# A nanobody against a Pasteurellaceae redoxin family protein

A loop tryptophan was the most distinctive residue of this site on a redoxin family protein from Pasteurellaceae. The effects described here, structures and outcomes alike, are unverified predictions from a model, not measurements.

Target sequence: MMKKIISLLIMMLSLNSYAQENSHLGHIPLKDLNQNQITLDKYQGKKIYIKAWASWCSICLAGLAEIEEISQKANNDIEIITIVSPGHKGEKTTNQFIEWYKGIESDYPNITVLLDEQGDFIKL

Starting nanobody, numbered sequentially along the chain: QVQLQESGGGLVQAGGSLRLSCAASGSIDDDDVFTWYRQAPGKQREWVATMDGDDYTSYASSVEGRFTLSRDNAKNTVYLQMNSLKPEDTAVYYCNLFDDSGSYWGQGTQVTVSS

Predicted complex (target, then binder):
Amino acid sequence: MMKKIISLLIMMLSLNSYAQENSHLGHIPLKDLNQNQITLDKYQGKKIYIKAWASWCSICLAGLAEIEEISQKANNDIEIITIVSPGHKGEKTTNQFIEWYKGIESDYPNITVLLDEQGDFIKL
Amino acid sequence: QVQLQESGGGLVQAGGSLRLSCAASGSIDDDDVFTWYRQAPGKQREWVATMDGDDYTSYASSVEGRFTLSRDNAKNTVYLQMNSLKPEDTAVYYCNLFDDSGSYWGQGTQVTVSS
């Protein structure tokens, strides 16, 4: 019947104006799909929408088309970012997730996927 | 709080079969997500298979066609049937449960496949 929905926080942040309280969010170690290290400080000065998801979550997968559509229409003031947590909460480990996502990546050219390999983001 | 206990590991010759069990201390339902991971000595942990509901099973390419997930909700247990075992399947196998209360791990069961 009902599938579990990873309904993580959609958070609009201005990192410039909120550095004193949310500085730890900007330092969470993430990776891009090429496994380059990245933090949300990269997006300083922009509003950030964050959607967490998982490859096993069918409702999340169905929603990727909507996220792609919104990301196409987003202006330069807003970053729409999705986060998965490889090796946590039933997700594939990093290399396996990346290989899997490459199979569908061309359907979502405007979606940013960041990898919370350490699991630090999902602890928020 | 849910506790998980893996069992069914052991020593088996290549080409053999084993069935792993992951028994949960509480009720499980169709919305619970069960995952098997494995870790061989000196290697990073890798994903083996995930079951989400009745219709959603997914397997790593290295095991697809040989391993099968199943569940018995009356026994609060998920199974991993492992057929046509190869020496590269040698690892400690870990069960993970993710439900609306959290994510839980078993302690692991050793599988050793000899040639």
């Amino acid at each position: 019947m009902m599938k579990k929905i990873i309904s993580l926080l959609i958070m609009m942040l201005s990192l410039n104006s909120y550095a004193q309280e949310n500085s730890h969010l900007g330092h969470i170690p993430l990776k891009d799909l090429n496994q380059n290290q990245i933090t949300l400080d990269k997006y300083q000065g922009k509003k950030i929408y964050i959607k967490a998801w998982a490859s096993w979550c069918s409702i999340c997968l169905a929603g990727l088309a909507e996220i792609e559509e919104i990301s196409q229409k987003a202006n330069n003031d807003i970053e729409i970012i999705t986060i998965v947590s490889p090796g946590h909460k039933g997700e594939k480990t990093t290399n396996q997730f990346i290989e899997w996502y490459k199979g569908i990546e061309s359907d979502y050219p405007n979606i940013t996927v960041l990898l919370d390999e350490q699991g630090d983001f999902i602890k928020l | 709080q849910v506790q998980l206990q893996e069992s069914g590991g052991g020593l088996v010759q290549a080409g053999g079969s084993l069935r792993l069990s992951c028994a949960a201390s509480g009720s499980i339902d169709d919305d619970d997500v069960f995952t098997w991971y494995r870790q061989a000595p000196g290697k990073q942990r890798e994903w083996v298979a995930t079951m989400d509901g009745d219709d959603y099973t997914s397997y790593a390419s290295s095991v697809e066609g040989r391993f099968t997930l199943s569940r018995d909700n009356a026994k609060n247990t998920v199974y991993l049937q492992m057929n046509s075992l190869k020496p590269e399947d040698t690892a400690v196998y870990y069960c993970n449960l993710f439900d609306d209360s959290g994510s839980y791990w078993g302690q692991g069961t050793q599988v050793t496949v000899s040639s």

At the start, target Trp56 lay against binder Val33, Thr50 and Phe98. Binder Thr35, Tyr37, Trp47, Thr50 and Phe98 met the target stretch from Gly87 to Gln96, while binder Asp31, Asp32 and Phe98 reached target Lys4 in the N-terminal helix. Each trial applied a pair of edits to the working design, the best binder so far.

## The N-terminal helix and the loop at Lys89

In trial 1, Asp31→Asn + Ser103→Thr was predicted to send binding sharply down. Binder Asp31 in CDR1 had rested on target Met2 and Lys4, and binder Ser103 in CDR3 had grazed target Lys89. The variant could not be placed reliably. Losing a negative charge beside a lysine may have mattered, but so may the added branch at 103.

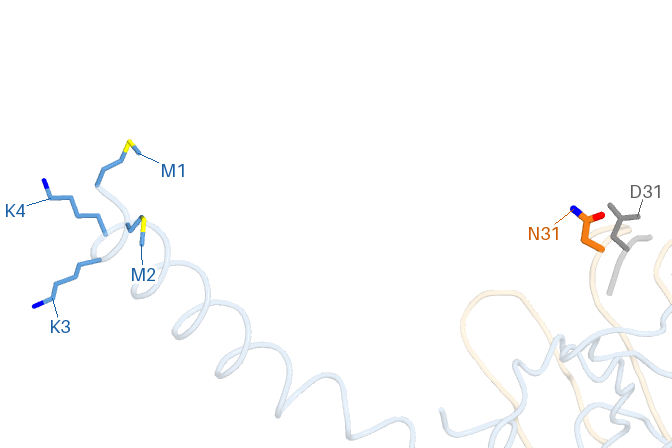
Asp31→Asn beside target Met1 to Lys4, with the old side chain gray, the new one orange and target residues blue. Throughout, dashed lines are the polar contacts of just the one model drawn; the discussion ignores those that don't recur across predictions.

In trial 2, the binder edited by Asp32→Ala + Phe98→Ile was modelled as binding less strongly. Binder residue 32 traded a salt bridge with target Lys4 for a light touch on Ile5. Binder Ile98 met target Ile5 and Lys89 but lacked the phenylalanine's packing against Trp56 and backbone hydrogen bond to Lys4. A new hydrogen bond from binder Asn96 to the target Gly90 backbone apparently did not compensate.

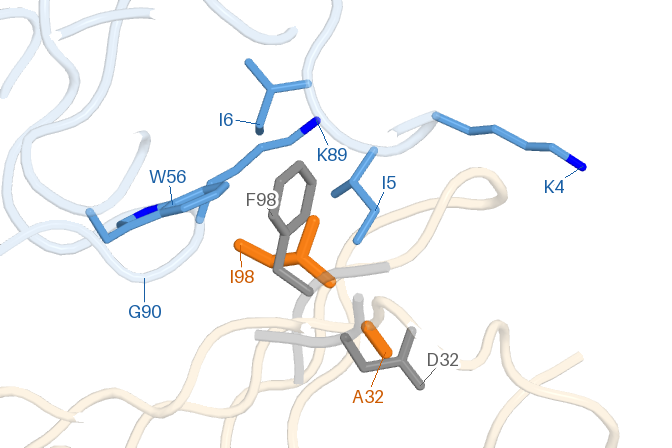
Asp32→Ala + Phe98→Ile with target Lys4, Ile5, Trp56, Lys89 and Gly90.

Predicted engagement by the Asp31→Gly + Thr35→Asn variant waned greatly in trial 3. Binder Asp31 had met target Met2 and Lys4, and binder Thr35 had sat against target Gly90; afterwards no dependable pose emerged. Glycine removed a charged side chain and asparagine put an amide close to the target backbone, either of which could have been responsible.

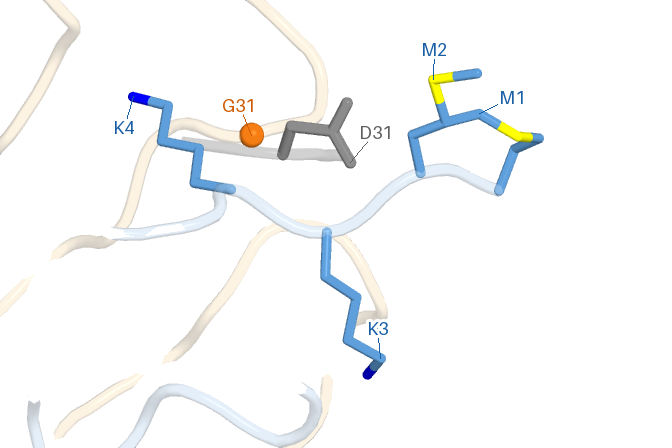
Asp31→Gly, laid onto the earlier design's pose, near target Met1 to Lys4.

The Asp99→Asn + Ser103→Ile variant of trial 4 was expected to bind far more weakly than the working design. These CDR3 positions had only brushed target Lys4 and Lys89, respectively, yet the variant's placement became uncertain. Such light contacts did not explain the loss, although removing an acid may have reduced attraction to this lysine-rich surface.

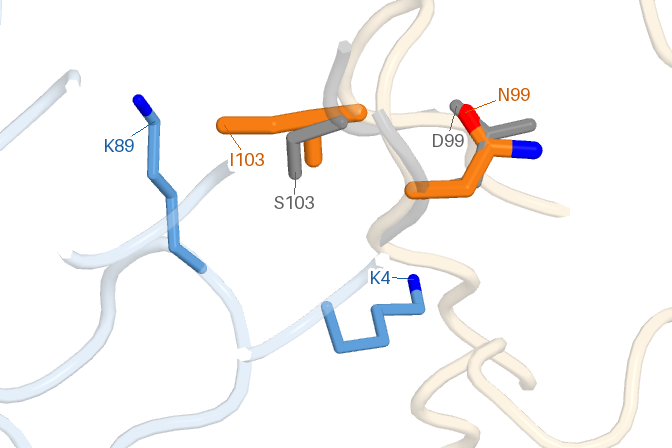
Asp99→Asn + Ser103→Ile with target Lys4 and Lys89.

## Around target Trp56 and Lys92

Under Val33→Ala + Tyr56→Glu, in trial 5, the modelled interface became weaker. Binder Val33 had leaned on target Trp56, whereas alanine kept no consistent contact. In CDR2, binder Glu56 just reached target Ser58, where the tyrosine had had no steady partner. Lost hydrophobic cover for the indole ring seemed the likelier cause, though the edits were not separated.

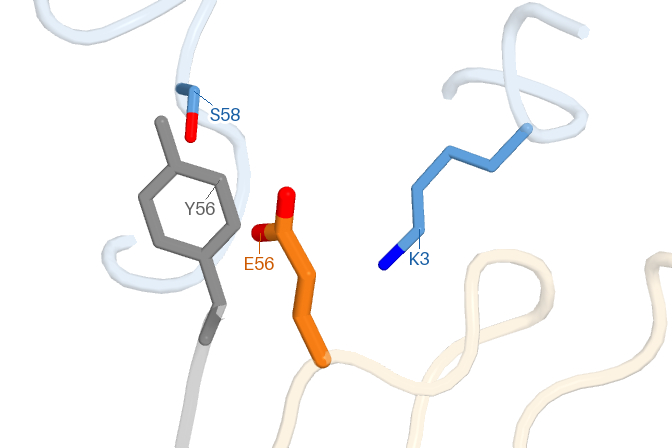
Binder Tyr56→Glu with target Lys3 and Ser58.

When Ser58→Met + Asp99→Tyr was applied in trial 6, predicted binding fell steeply. Binder Ser58 had lightly touched target Lys92, as binder Asp99 had target Lys4, and the variant found no convincing position. Both edits put larger, uncharged groups near lysines, so crowding or lost attraction was plausible.

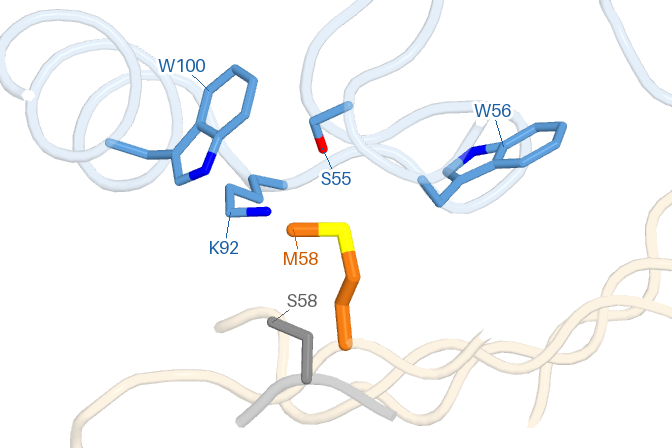
Binder Ser58→Met with target Ser55, Trp56, Lys92 and Trp100.

Edited by Val33→Ala + Thr35→Ile in trial 7, the binder was predicted to bind much less strongly. The original residues had covered target Trp56 and Gly90, but the new contacts could not be established. Ala33 had still allowed a pose in trial 5, which cast suspicion on the bulkier isoleucine against Gly90 without proving it responsible.

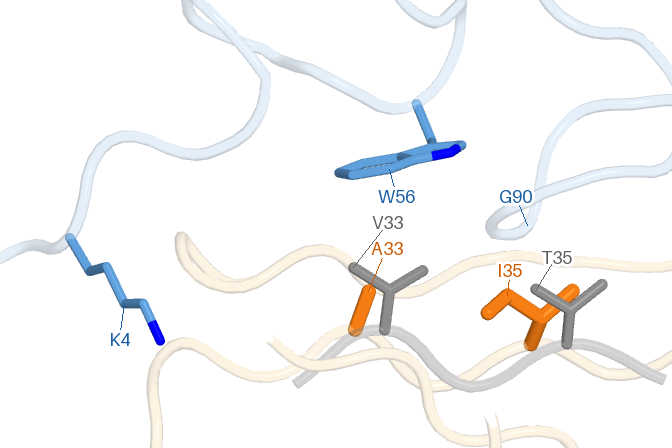
Val33→Ala + Thr35→Ile with target Lys4, Trp56 and Gly90.

In trial 8, the Tyr56→Asp + Ser58→Asp variant was expected to bind more tightly than the working design. Binder Asp58 turned a glancing contact with target Lys92 into a salt bridge, while binder residue 56 had no steady partner before or after. Pairing a carboxylate with the lysine was the apparent explanation, though Asp56 may have added longer-range attraction. Both edits were carried forward.

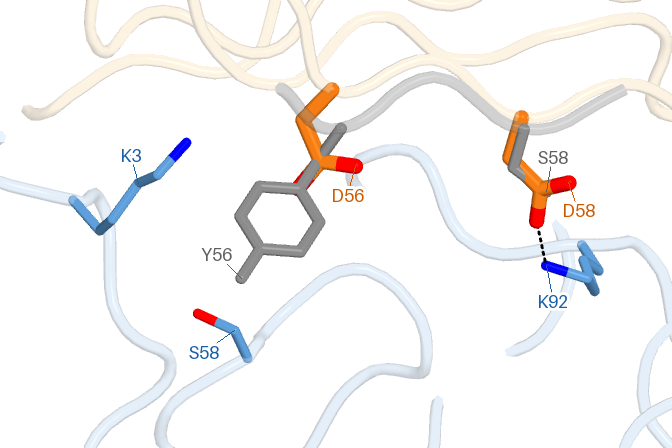
Binder Tyr56→Asp + Ser58→Asp with target Lys3, Ser58 and Lys92.

## The CDR1 face and its neighbours

Computed engagement by the Thr35→Arg + Asp100→Glu variant dropped heavily in trial 9. Binder Thr35 had lain against target Gly90 and binder Asp100 had skimmed target Lys4; no trustworthy pose remained. Like asparagine and isoleucine, arginine is larger than threonine, suggesting limited room at position 35, although each had come with another edit.

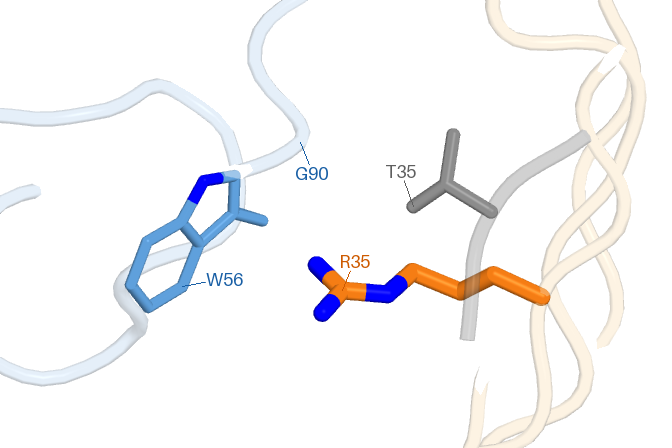
Thr35→Arg with target Trp56 and Gly90.

Under Asp31→Glu + Ser103→Lys, in trial 10, the predicted interface became far weaker. In the working design, binder Asp31 lay against target Met1 and Lys3, and binder Ser103 grazed target Lys89. The variant could not be positioned with confidence. Glutamate kept the charge but added length, while the new lysine may have been repelled by target Lys89.

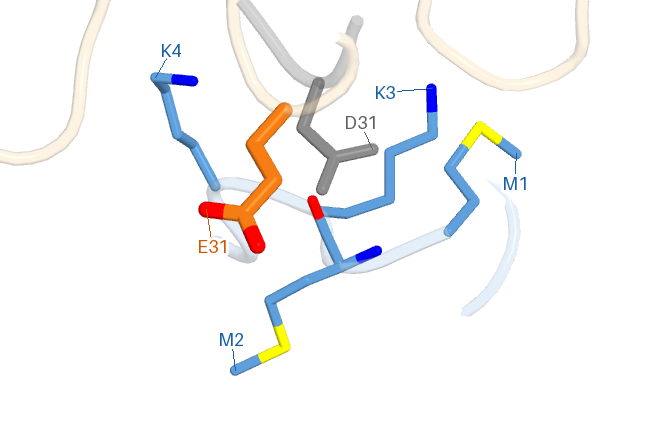
Asp31→Glu, laid onto the earlier design's pose, near target Met1 to Lys4.

With Val33→Ile + Asp58→Ser applied in trial 11, binding was predicted to go down. Binder Ile33 still covered target Trp56, but binder Ser58 lost the salt bridge to target Lys92 and gained no lasting contact. This supported a role for the acid at 58, although a poorer fit of isoleucine could not be excluded.

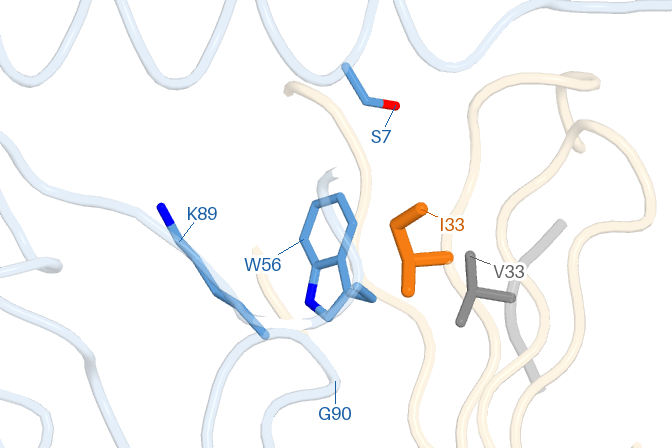
Val33→Ile with target Ser7, Trp56, Lys89 and Gly90.

In trial 12, the binder edited by Asp32→Ala + Gly53→Pro was modelled as binding more strongly. Binder Ala32 gave up the salt bridge to target Lys4. In CDR2, Gly53 had only skimmed target Lys3, whereas proline settled against target Trp56. Its nonpolar ring, perhaps also stiffening the loop, may have outweighed the lost charge pair. Both edits entered the working design.

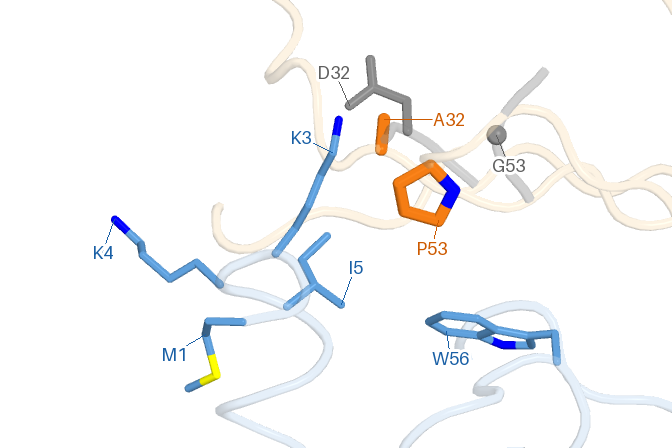
Asp32→Ala + Gly53→Pro with target Lys3, Lys4, Ile5 and Trp56.

## Target Trp56, His88 and Lys89

Predicted engagement by the Thr35→Ser + Phe98→Leu variant persisted about unchanged in trial 13. Binder Ser35 touched target Gly90 more lightly than threonine had. Binder Phe98 had by then rested only on target Lys89, while leucine also reached Ile6 and Trp56. Either both edits were tolerated or their effects cancelled, and neither was kept.

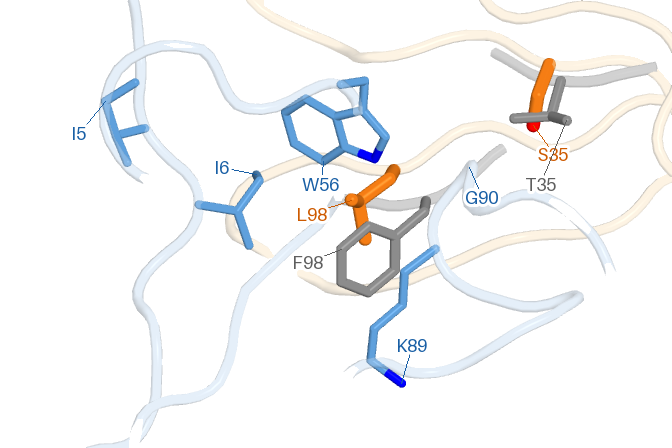
Thr35→Ser + Phe98→Leu with target Ile6, Trp56, Lys89 and Gly90.

The Pro53→Arg + Phe98→Ala variant of trial 14 was expected to bind far more weakly than the working design. Binder Arg53 lost the proline's contact with target Trp56 and found no replacement, while binder Ala98 still met target Lys89. Less nonpolar surface and a positive charge near the target's lysines could both have contributed.

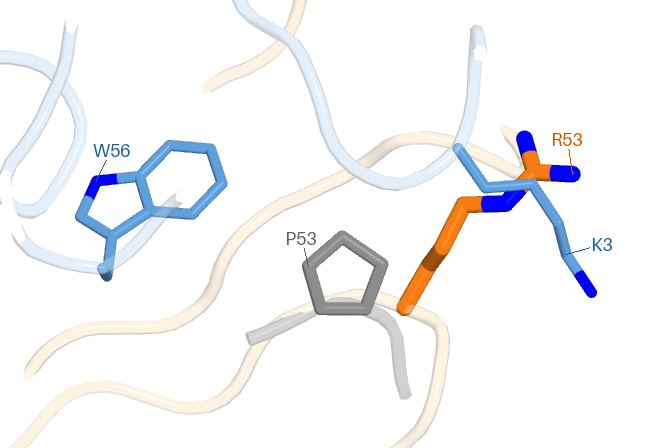
Pro53→Arg with target Lys3 and Trp56.

Under Asp52→Ala + Ser103→Glu, in trial 15, the modelled interface became stronger. Binder Ala52 sat against target Trp56, which the aspartate had hardly reached. Binder Ser103 had been without a steady partner, but glutamate lay along target His88 and Lys89, hydrogen bonding to the histidine and to the lysine's backbone. A methyl group probably suited the indole better than a carboxylate, and glutamate offered reach and hydrogen-bond acceptors. Both edits were kept, their shares of the gain unresolved.

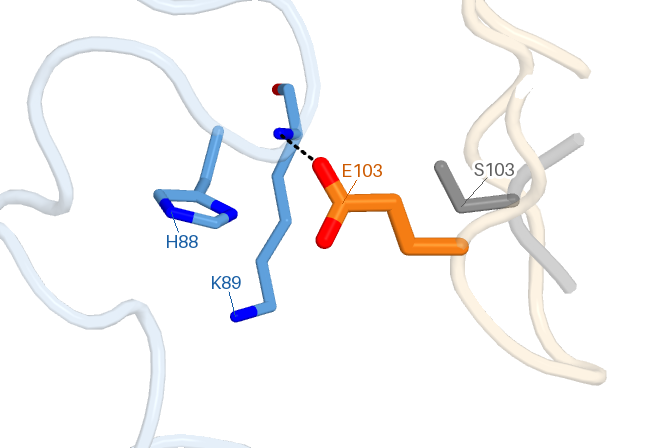
Ser103→Glu with target His88 and Lys89.

When Phe98→Trp + Glu103→Ala was applied in trial 16, computed binding went down. Binder Trp98 met target Trp56 and Lys89, as phenylalanine had, whereas binder Ala103 lost the hold on target His88 and Lys89. The missing hydrogen bonds offered the simplest explanation, though the larger ring may also have carried a cost.

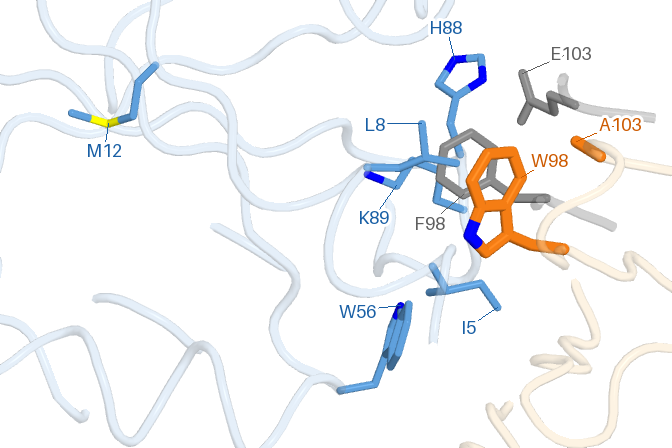
Phe98→Trp + Glu103→Ala with target Leu8, Trp56, His88 and Lys89.

Edited by Ala52→Trp + Glu103→Ser in trial 17, the binder was predicted to bind much less strongly. Binder Ala52 had met target Trp56 and binder Glu103 had held target His88 and Lys89, but the variant had no reliable pose. It differed from the trial 12 design only at position 52, which implicated the tryptophan in the lost pose, probably through crowding.

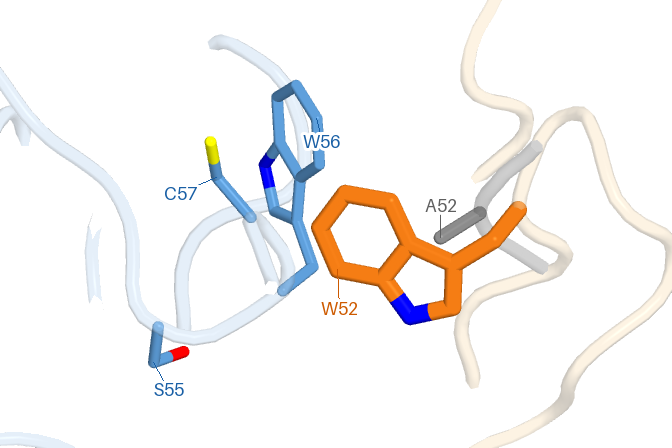
Ala52→Trp, laid onto the earlier design's pose, with target Ser55, Trp56 and Cys57.

## The whole interface

The best design came from trial 15: QVQLQESGGGLVQAGGSLRLSCAASGSIDDDAVFTWYRQAPGKQREWVATMAPDDDTDYASSVEGRFTLSRDNAKNTVYLQMNSLKPEDTAVYYCNLFDDSGEYWGQGTQVTVSS

It carried Asp32→Ala + Asp52→Ala + Gly53→Pro + Tyr56→Asp + Ser58→Asp + Ser103→Glu and was predicted to bind far better than the start, with a confidently modelled interface.

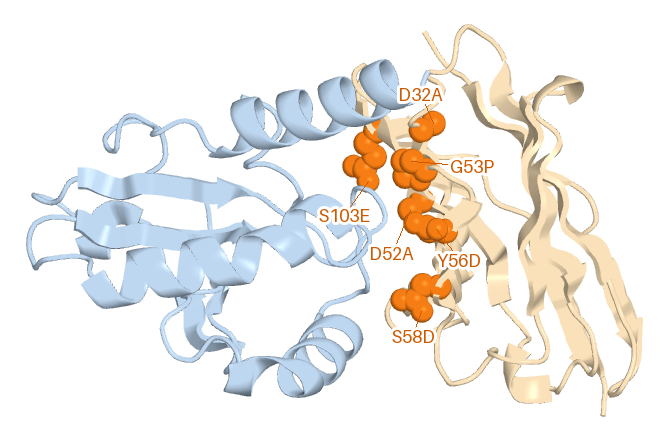
The final complex, with the target pale blue, the binder pale orange and side chains that differ from the start as orange spheres.

The predictions favored mostly nonpolar cover for target Trp56, supplied by binder Val33, Thr50, Ala52 and Phe98. Leucine appeared acceptable at 98 alongside Ser35. Binder Pro53 met the tryptophan when introduced, although it was not among the final contacts.

Along the target's Gly87 to Gln96 stretch, they favored acids and hydrogen-bonding groups: binder Asp58 for target Lys92, and binder Glu103 for target His88 and Lys89. Binder Tyr37, Arg45 and Thr50 hydrogen bonded to that loop's backbone, and binder Trp47 lay against target Lys92 and Gln96, though these positions were never varied. At the N-terminal helix, binder Asp31 and Asp100 met target Ile5 and Leu8, and the salt bridge to Lys4 was dispensable.

With the caution that edits always came in pairs, the predictions favored keeping binder Asp31 and Asp99 and small side chains at 35 and 52. They argued against alanine at 33 or 98, against removing the acids at 58 and 103, and against adding positive charge opposite this lysine-rich site.